# Editing a nanobody against a Gemmatimonadota IPT/TIG domain protein

The nanobody covered a strand surface and an adjoining loop on its target, an IPT/TIG domain-containing protein from Gemmatimonadota. Small hydrophobic side chains lay among charged and polar ones on the strands, while the loop offered aspartates, a leucine and exposed backbone. All structures and outcomes here were computed from models of the interface, not measured.

Target sequence, possibly a single domain: MRRLGVLLLIGVLGACSDEGPVAGAGTLTATLTSPAGAEGAAVLTLFGDGLGAITAVGETEVHARTGDSSTRVVLVHPTGGSLSFAVAVADTTSPPTWVLEDVAGPDDVLRGDLSGYGVEFAR

Starting nanobody (VHH): QVQLVESGGGLVQAEGSLRLSCLVSGDILRPLYMGWYRQAPGKQREFVARIFRYGFTSYADSVRGRFTISKDNSKKTLYLQMGSLQPEDTAVYYCRLSSYTAYWGQGTQVTVSS

Here is the predicted structure of the unmutated complex.
Amino acid sequence: MRRLGVLLLIGVLGACSDEGPVAGAGTLTATLTSPAGAEGAAVLTLFGDGLGAITAVGETEVHARTGDSSTRVVLVHPTGGSLSFAVAVADTTSPPTWVLEDVAGPDDVLRGDLSGYGVEFAR
Amino acid sequence: QVQLVESGGGLVQAEGSLRLSCLVSGDILRPLYMGWYRQAPGKQREFVARIFRYGFTSYADSVRGRFTISKDNSKKTLYLQMGSLQPEDTAVYYCRLSSYTAYWGQGTQVTVSS
């Protein structure tokens, strides 16, 4: 999704987005991007100042434990599917950084290679 | 080689309780989670509960609040405490580990009479 950037783009290079990032506090939706498409569970660590509530999105069950400088997030899909969660942030233009620790498929087997995986944040 | 041995099943009256155990033996890589599945006659195997190595637990909606999963790493044993049992909980219960090679147990029969 192209960022809106409408406030910054006078239409020259902003042809593909209707909404840009908005500075300030808000909620971002994080989605695991998987080369396999559907997954059963994932564990990641989030880093960032001002991380707030982490809540469930869709069918994804979410468990989070906040430490001093990081938050561990466990995502579970009951039957296998897209893994997503919401996170409150101090500035929606500065999404958390992350480390993806583990992914298990719907068959409960750990993925051995995570190099094609990522986390996408959206407003 | 990893072996999973379930025990603790049996016949119980409705509203009763049982505790299932799963003894893990052999060379096991650190599982991400361990869990229980069940299969009723004529039905597909279904998820019951899982516990992550980080301590988080997840339950099927049909058992949430009635069943409790736990583990004892020193005894290499996974437990399922089942309370408020109903006839629809009748099934063979299987233990499972999640690792780079997922493992199944042999199963233990639970029968809940009305």

Numbering runs sequentially along each chain, without an antibody scheme. Edits always refer to the binder. Each round was compared with the reference, the best design up to that point.

## Round 1: Y33K, F52W, Y100W

In CDR1, Y33 hydrogen-bonded to target D108 and lay against it and A104. F52 in CDR2 covered target A41, V74 and V76, and Y100 in CDR3 rested on target L110 and G112. Replacing all three was predicted to be very harmful. No reliable binding arrangement emerged, so the damage could not be traced to any one edit.

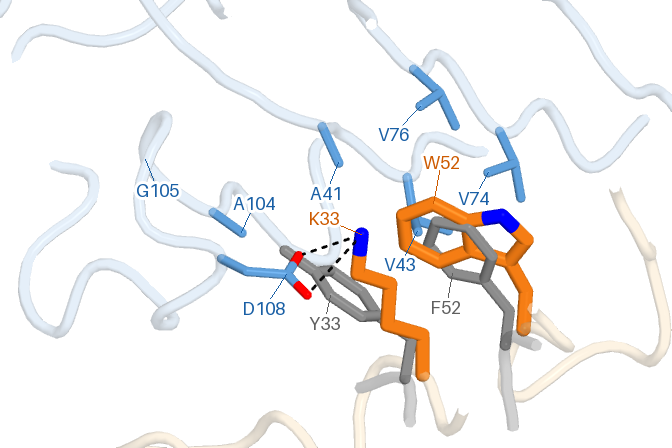
F52W and Y33K near target A41, V74, V76 and D108, with old side chains gray, new ones orange and target residues blue. In every panel, a dashed line is a polar contact in that particular model; the text follows the consensus of the predictions, so the two can differ.

## Round 2: R53H, R96K

R53 in CDR2 formed a salt bridge with target D102. R96 in CDR3 formed one with target D108 and hydrogen-bonded to the D107 backbone. The pair of edits was computed to be unfavorable. K96 kept the salt bridge but not the backbone bond, and H53 made no lasting contact. Binder R30 took up D102, apparently without making good the loss of the arginines' reach.

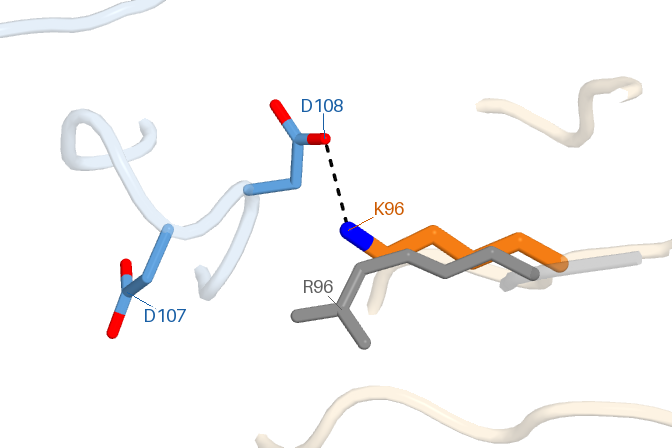
R96K beside target D107 and D108.

## Round 3: Y33R, R53Y

These edits replaced the ring on target A104 and D108 and the charge paired with target D102. They were predicted to destabilize the complex greatly. R33 and binder R50 both formed salt bridges with D108, but Y53 found no stable partner and binder L32 left target D102 and L110. Extra charge at D108 seemed a poor substitute for the lost contacts.

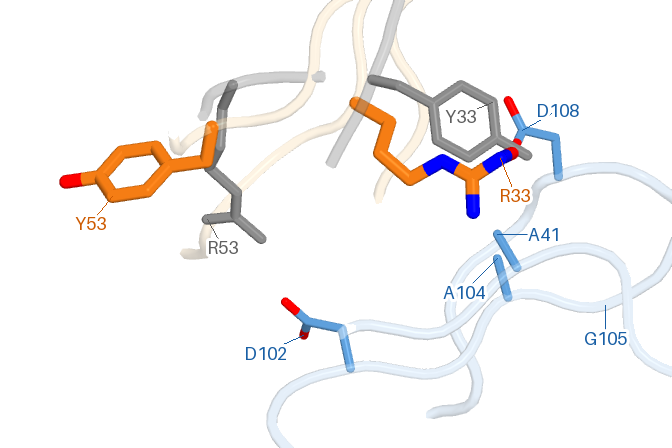
Y33R and R53Y with target D102, A104 and D108.

## Round 4: L32N, S98K

L32 in CDR1 nestled against target V43, D102 and L110, and S98 in CDR3 touched target D108. The prediction was strongly deleterious. The nanobody docked differently, with N32 and K98 both engaging target E61. Losing a hydrophobic side chain and crowding a small site may each have disfavored the original placement.

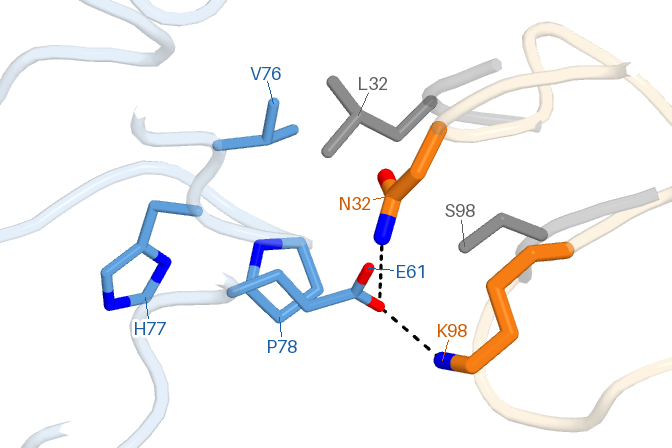
L32N and S98K near target E61 and V76, with the old binder laid onto the new pose.

## Round 5: P31I, T57S

P31 in CDR1 had no regular target contact, while T57 in CDR2 made a backbone hydrogen bond with target H63. The edits were predicted to be beneficial, and both entered the reference. I31 stayed off the target and S57 only grazed target E61 and H63, but binder R30 gained a salt bridge with target D102 and contact with L110. Removing the proline may have let CDR1 adjust, though neither edit was tested alone.

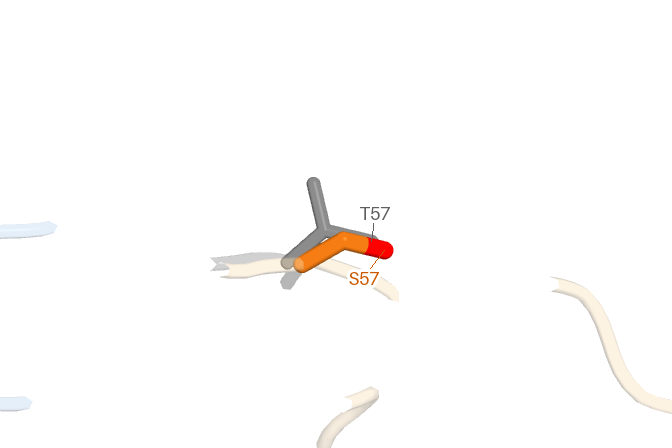
T57S, with no target residue close enough to be drawn.

## Round 6: Y33D, F52L, S57L

Y33 bonded to target D108, F52 covered target A41, V74 and V76, and S57 brushed target E61 and H63. This combination was computed to be highly unfavorable, and the model could not place the binder with confidence. Repulsion between D33 and target D108 was one plausible cause.

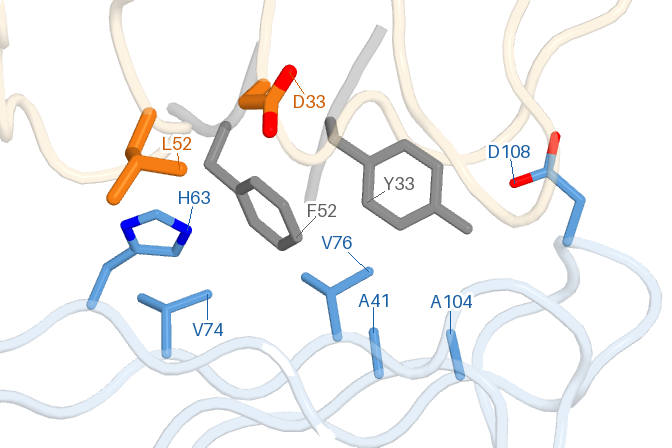
F52L and Y33D near target V74, V76 and D108.

## Round 7: Y33R, S57G, Y100W

Y33 held target D108, S57 lay at the edge of target H63, and Y100 stretched along target L110, R111 and G112. A large destabilization of the complex was predicted, again without a dependable pose. A positive charge at position 33 thus gave no rescue in this combination, though the other edits clouded its role.

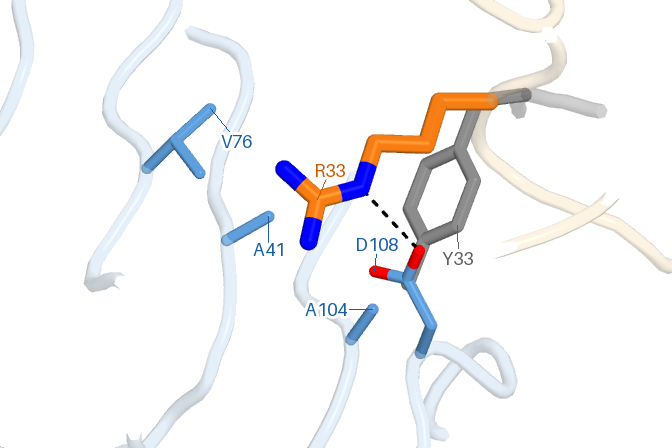
Y33R near target A104 and D108.

## Round 8: L32F, Y100W

L32 touched target D102 and L110, and Y100 ran along target L110 through G112. Enlarging both was predicted to be very harmful. F32 spread onto more of the target, including A41, V43 and A104, while binder F52 lost A41 and W100 kept only L110. The bigger rings may have disturbed the fit more than they added to it.

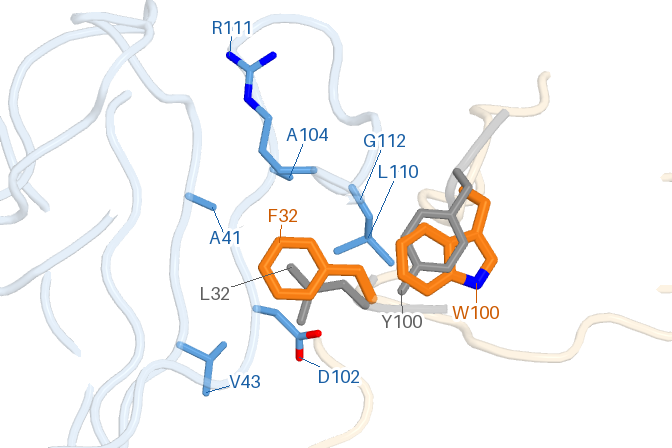
L32F and Y100W with target A41, V43, D102 and L110.

## Round 9: Y33D, F56P, Y100L

Y33 sat on target D108, F56 in CDR2 on target H63 and V74, and Y100 on target L110 through G112. Removing these rings was computed to be severely unfavorable, and no convincing complex formed. Lost packing, charge repulsion and a proline-constrained backbone could all have contributed.

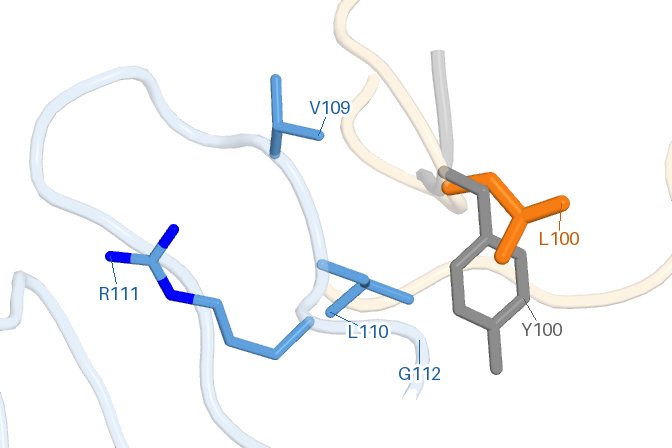
Y100L near target L110, R111 and G112, with the variant laid onto the earlier design's pose.

## Round 10: L29P, F52L

L29 in CDR1 made no persistent contact, and F52 covered target A41, V74 and V76. These edits were predicted to stabilize the complex, and both were carried forward. P29 remained off the target. L52 kept the valines and reached target H63, while binder L32 moved from target D102 to A41 and D108. Binder Y37 lost its hydrogen bond to D108, and R96 its salt bridge.

The smaller leucine may have made room for L32, or the proline may have steadied CDR1. F52L had also appeared in round 6, which cast more suspicion on its companions there.

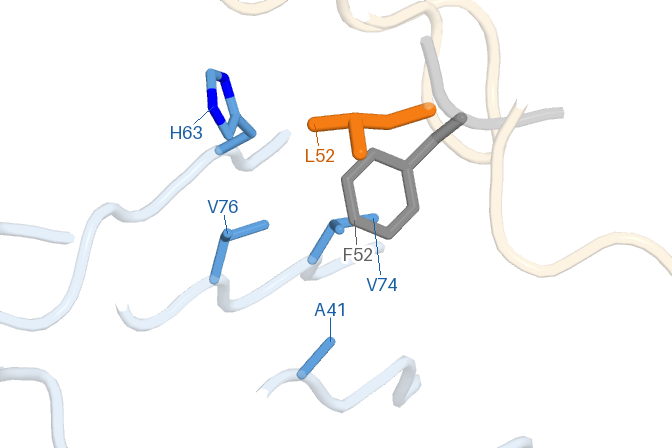
F52L among target A41, H63, V74 and V76.

## Round 11: R53Y, S58Y

R53 lay on target V43 and paired with D102, and S58 in CDR2 hydrogen-bonded to target E61. The two tyrosines were predicted to be strongly deleterious. Y58 still bonded to E61, but Y53 had no steady partner and binder L32 slipped off target A41 and D108. As in rounds 2 and 3, a ring appeared unable to replace the arginine.

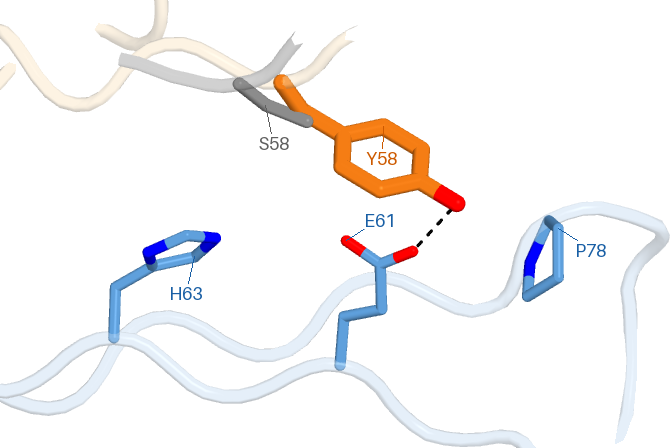
S58Y beside target E61 and H63.

## Round 12: S58H, R96M

S58 bonded to target E61, and R96 to the backbone of target D107. The variant was computed to be much less favorable. H58 retained E61 and added target V76, whereas M96 lost touch with the target. Methionine cannot donate a side-chain hydrogen bond, which may have mattered, as may the added bulk at position 58.

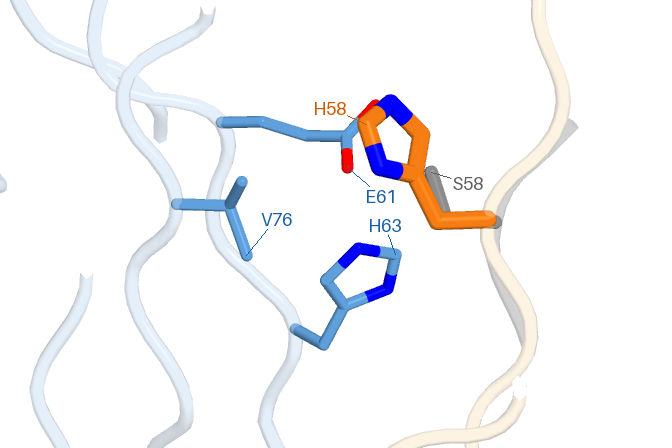
S58H with target E61, H63 and V76.

## Round 13: L52S, S98T, Y100W

L52 covered target H63, V74 and V76, S98 skimmed target D108, and Y100 lay along target L110 through G112. Together the edits were predicted to do considerable harm. T98 gained a hydrogen bond to D108, but W100 lost target R111 and S52 made no lasting contact. Serine was probably too small and polar to cover the valines.

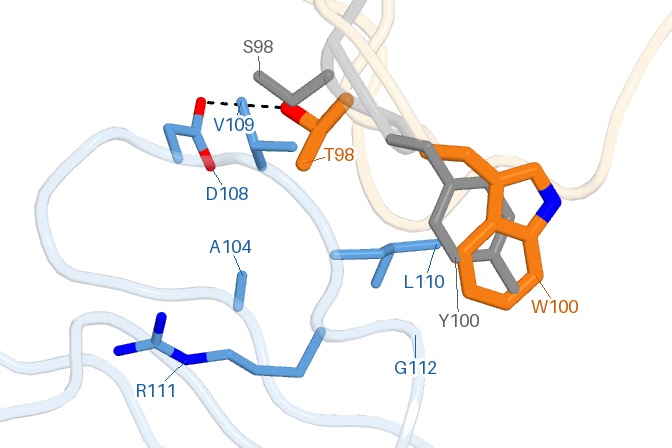
Y100W and S98T along target D108, L110, R111 and G112.

## Round 14: R50Q, L52F, S57T

In CDR2, R50 lightly touched target V76 and D108, L52 covered target H63, V74 and V76, and S57 grazed H63. The edits were predicted to destabilize the complex markedly. The pose shifted: Q50 only brushed H63, F52 kept just the valines, T57 made no steady contact, and binder Y33 lost its bond to D108. Since two edits restored starting residues, the result could reflect undone gains as well as the missing charge.

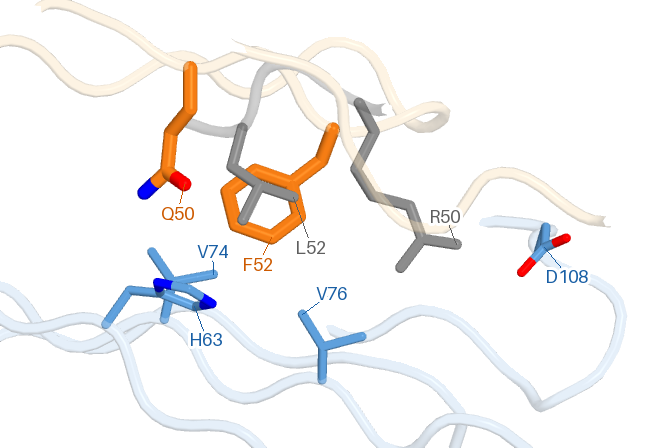
L52F and R50Q near target H63, V74, V76 and D108.

## Round 15: Y54R, S58N

Y54 in CDR2 lay across target V43, R72 and V74, with a backbone hydrogen bond to R65, and S58 bonded to target E61. The computed effect was highly unfavorable, with no trustworthy pose. An arginine beside target R65 and R72 would likely be repelled, although S58N could have shared the blame.

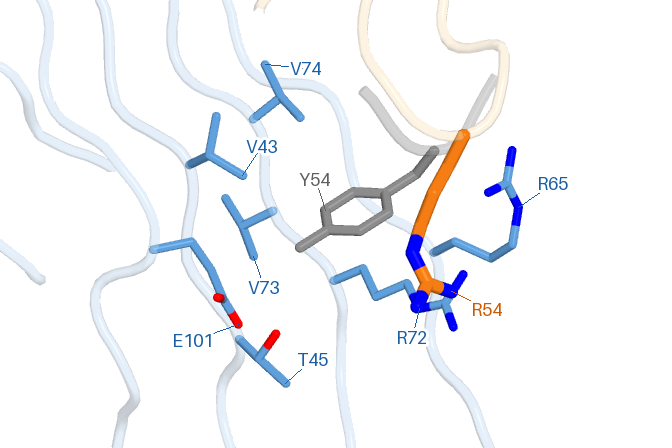
Y54R near target V43, R65 and R72, with the variant laid onto the earlier design's pose.

## Round 16: Y54H, F56L

Y54 covered target V43, R72 and V74, and F56 covered target H63, A64, R65 and V74. Shrinking both was predicted to be very deleterious. H54 lost V74 and the backbone bond to R65, and L56 only skimmed H63 and V74. The smaller side chains seemed to leave this stretch of strands poorly covered.

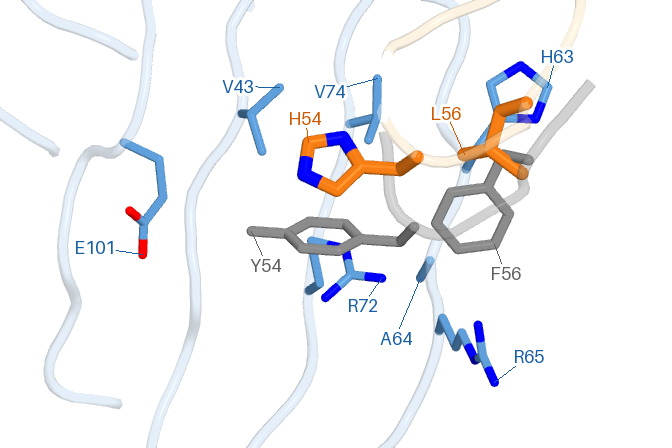
Y54H and F56L over target H63, R65, R72 and V74.

## Round 17: Y33N, S58Y

Y33 packed against and bonded to target D108, and S58 bonded to target E61. The predicted effect was very harmful. N33 kept the hydrogen bond without the packing. Y58 leaned on target E61, H63 and V76 and bonded to H63, which binder L52 no longer touched. This suggested that the ring at position 33 mattered, that bulk at 58 crowded its neighbors, or both.

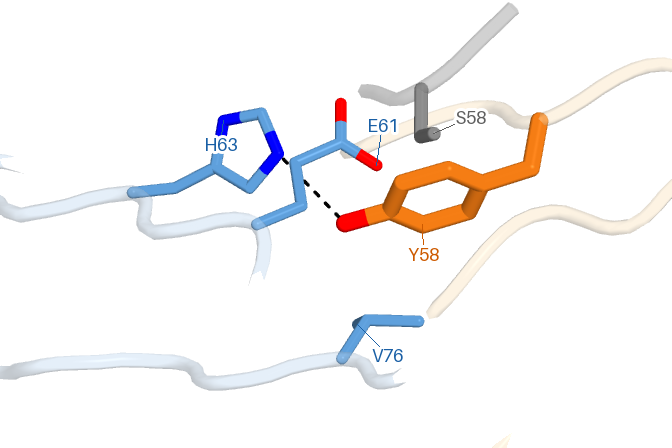
S58Y against target E61, H63 and V76.

## Round 18: Y54E, S57L

Y54 rested on target V43, R72 and V74 and bonded through its backbone to R65, while S57 grazed target H63. The pair was predicted to be roughly neutral, and the reference stayed unchanged. E54 gave up the valines but kept the backbone bond and formed salt bridges with R65 and R72. L57 remained peripheral. Complementary charge may have offset the lost packing.

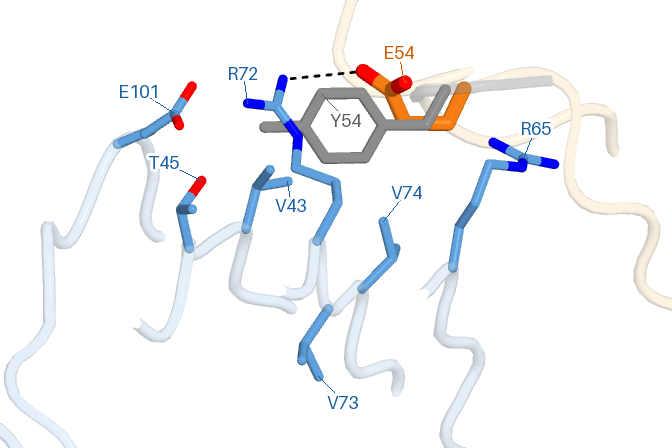
Y54E with target V43, R65, R72 and V74.

## Round 19: M34I, G55D, S57L

Neither M34 in CDR1 nor G55 in CDR2 had a steady target contact, and S57 just reached target H63. The set was computed to be favorable and became the reference. I34 stayed off the target, D55 brushed target R65, and L57 still grazed H63. Binder R50 gained a salt bridge with target D108, but that had also appeared in poorer designs. An acid near R65 may have helped, though the contacts did not clearly explain the gain.

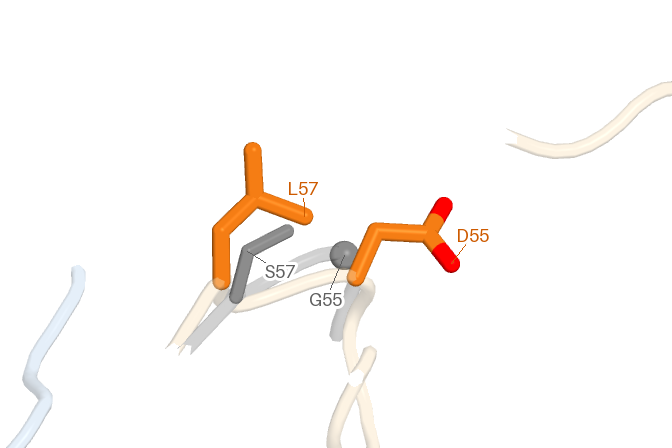
S57L and G55D, with no target residue close enough to be drawn.

## The resulting design

The round 19 design was the best overall, with a confidently modelled interface predicted to be far more favorable than the starting one. Relative to the start, it carried L29P, P31I, M34I, F52L, G55D and T57L.

Final sequence: QVQLVESGGGLVQAEGSLRLSCLVSGDIPRILYIGWYRQAPGKQREFVARILRYDFLSYADSVRGRFTISKDNSKKTLYLQMGSLQPEDTAVYYCRLSSYTAYWGQGTQVTVSS

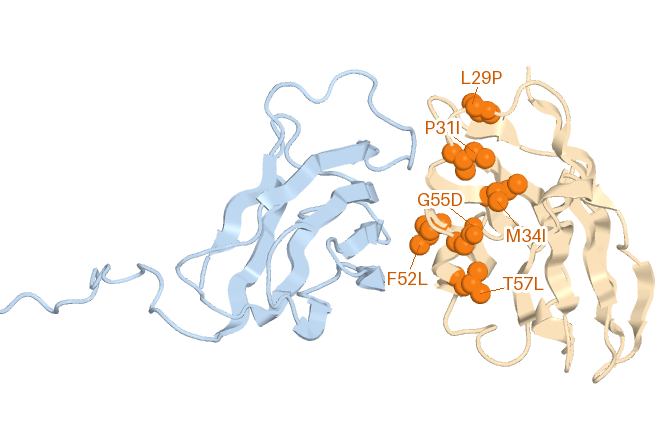
The final complex, with the target pale blue, the binder pale orange and side chains that differ from the start as orange spheres.

## What this target wants

Because edits always came in groups, the preferences at single positions were inferences. On the strands, the predictions favored a medium hydrophobic side chain, binder L52, over target V74 and V76, the aromatic F56 along target H63 to R65, and the small S58 bonding to target E61. Position 54 suited tyrosine, or perhaps glutamate facing target R65 and R72.

Around the target's aspartates, they favored binder arginines: R30 and R53 at D102, R50 at D108 and R96 at the D107 backbone. Binder L32 and Y100 packed against target L110, Y33 both covered and bonded to D108, and the serines at 98 and 99 bonded to the loop's backbone. Apart from position 52, the retained edits all lay at the rim or off the interface.

The predictions disfavored designs that replaced L32, Y33, R53, F56 or R96, enlarged S58, put tryptophan at 100, or placed a positive charge at 54. New salt bridges or broader contact rarely compensated when these well-fitted side chains were lost.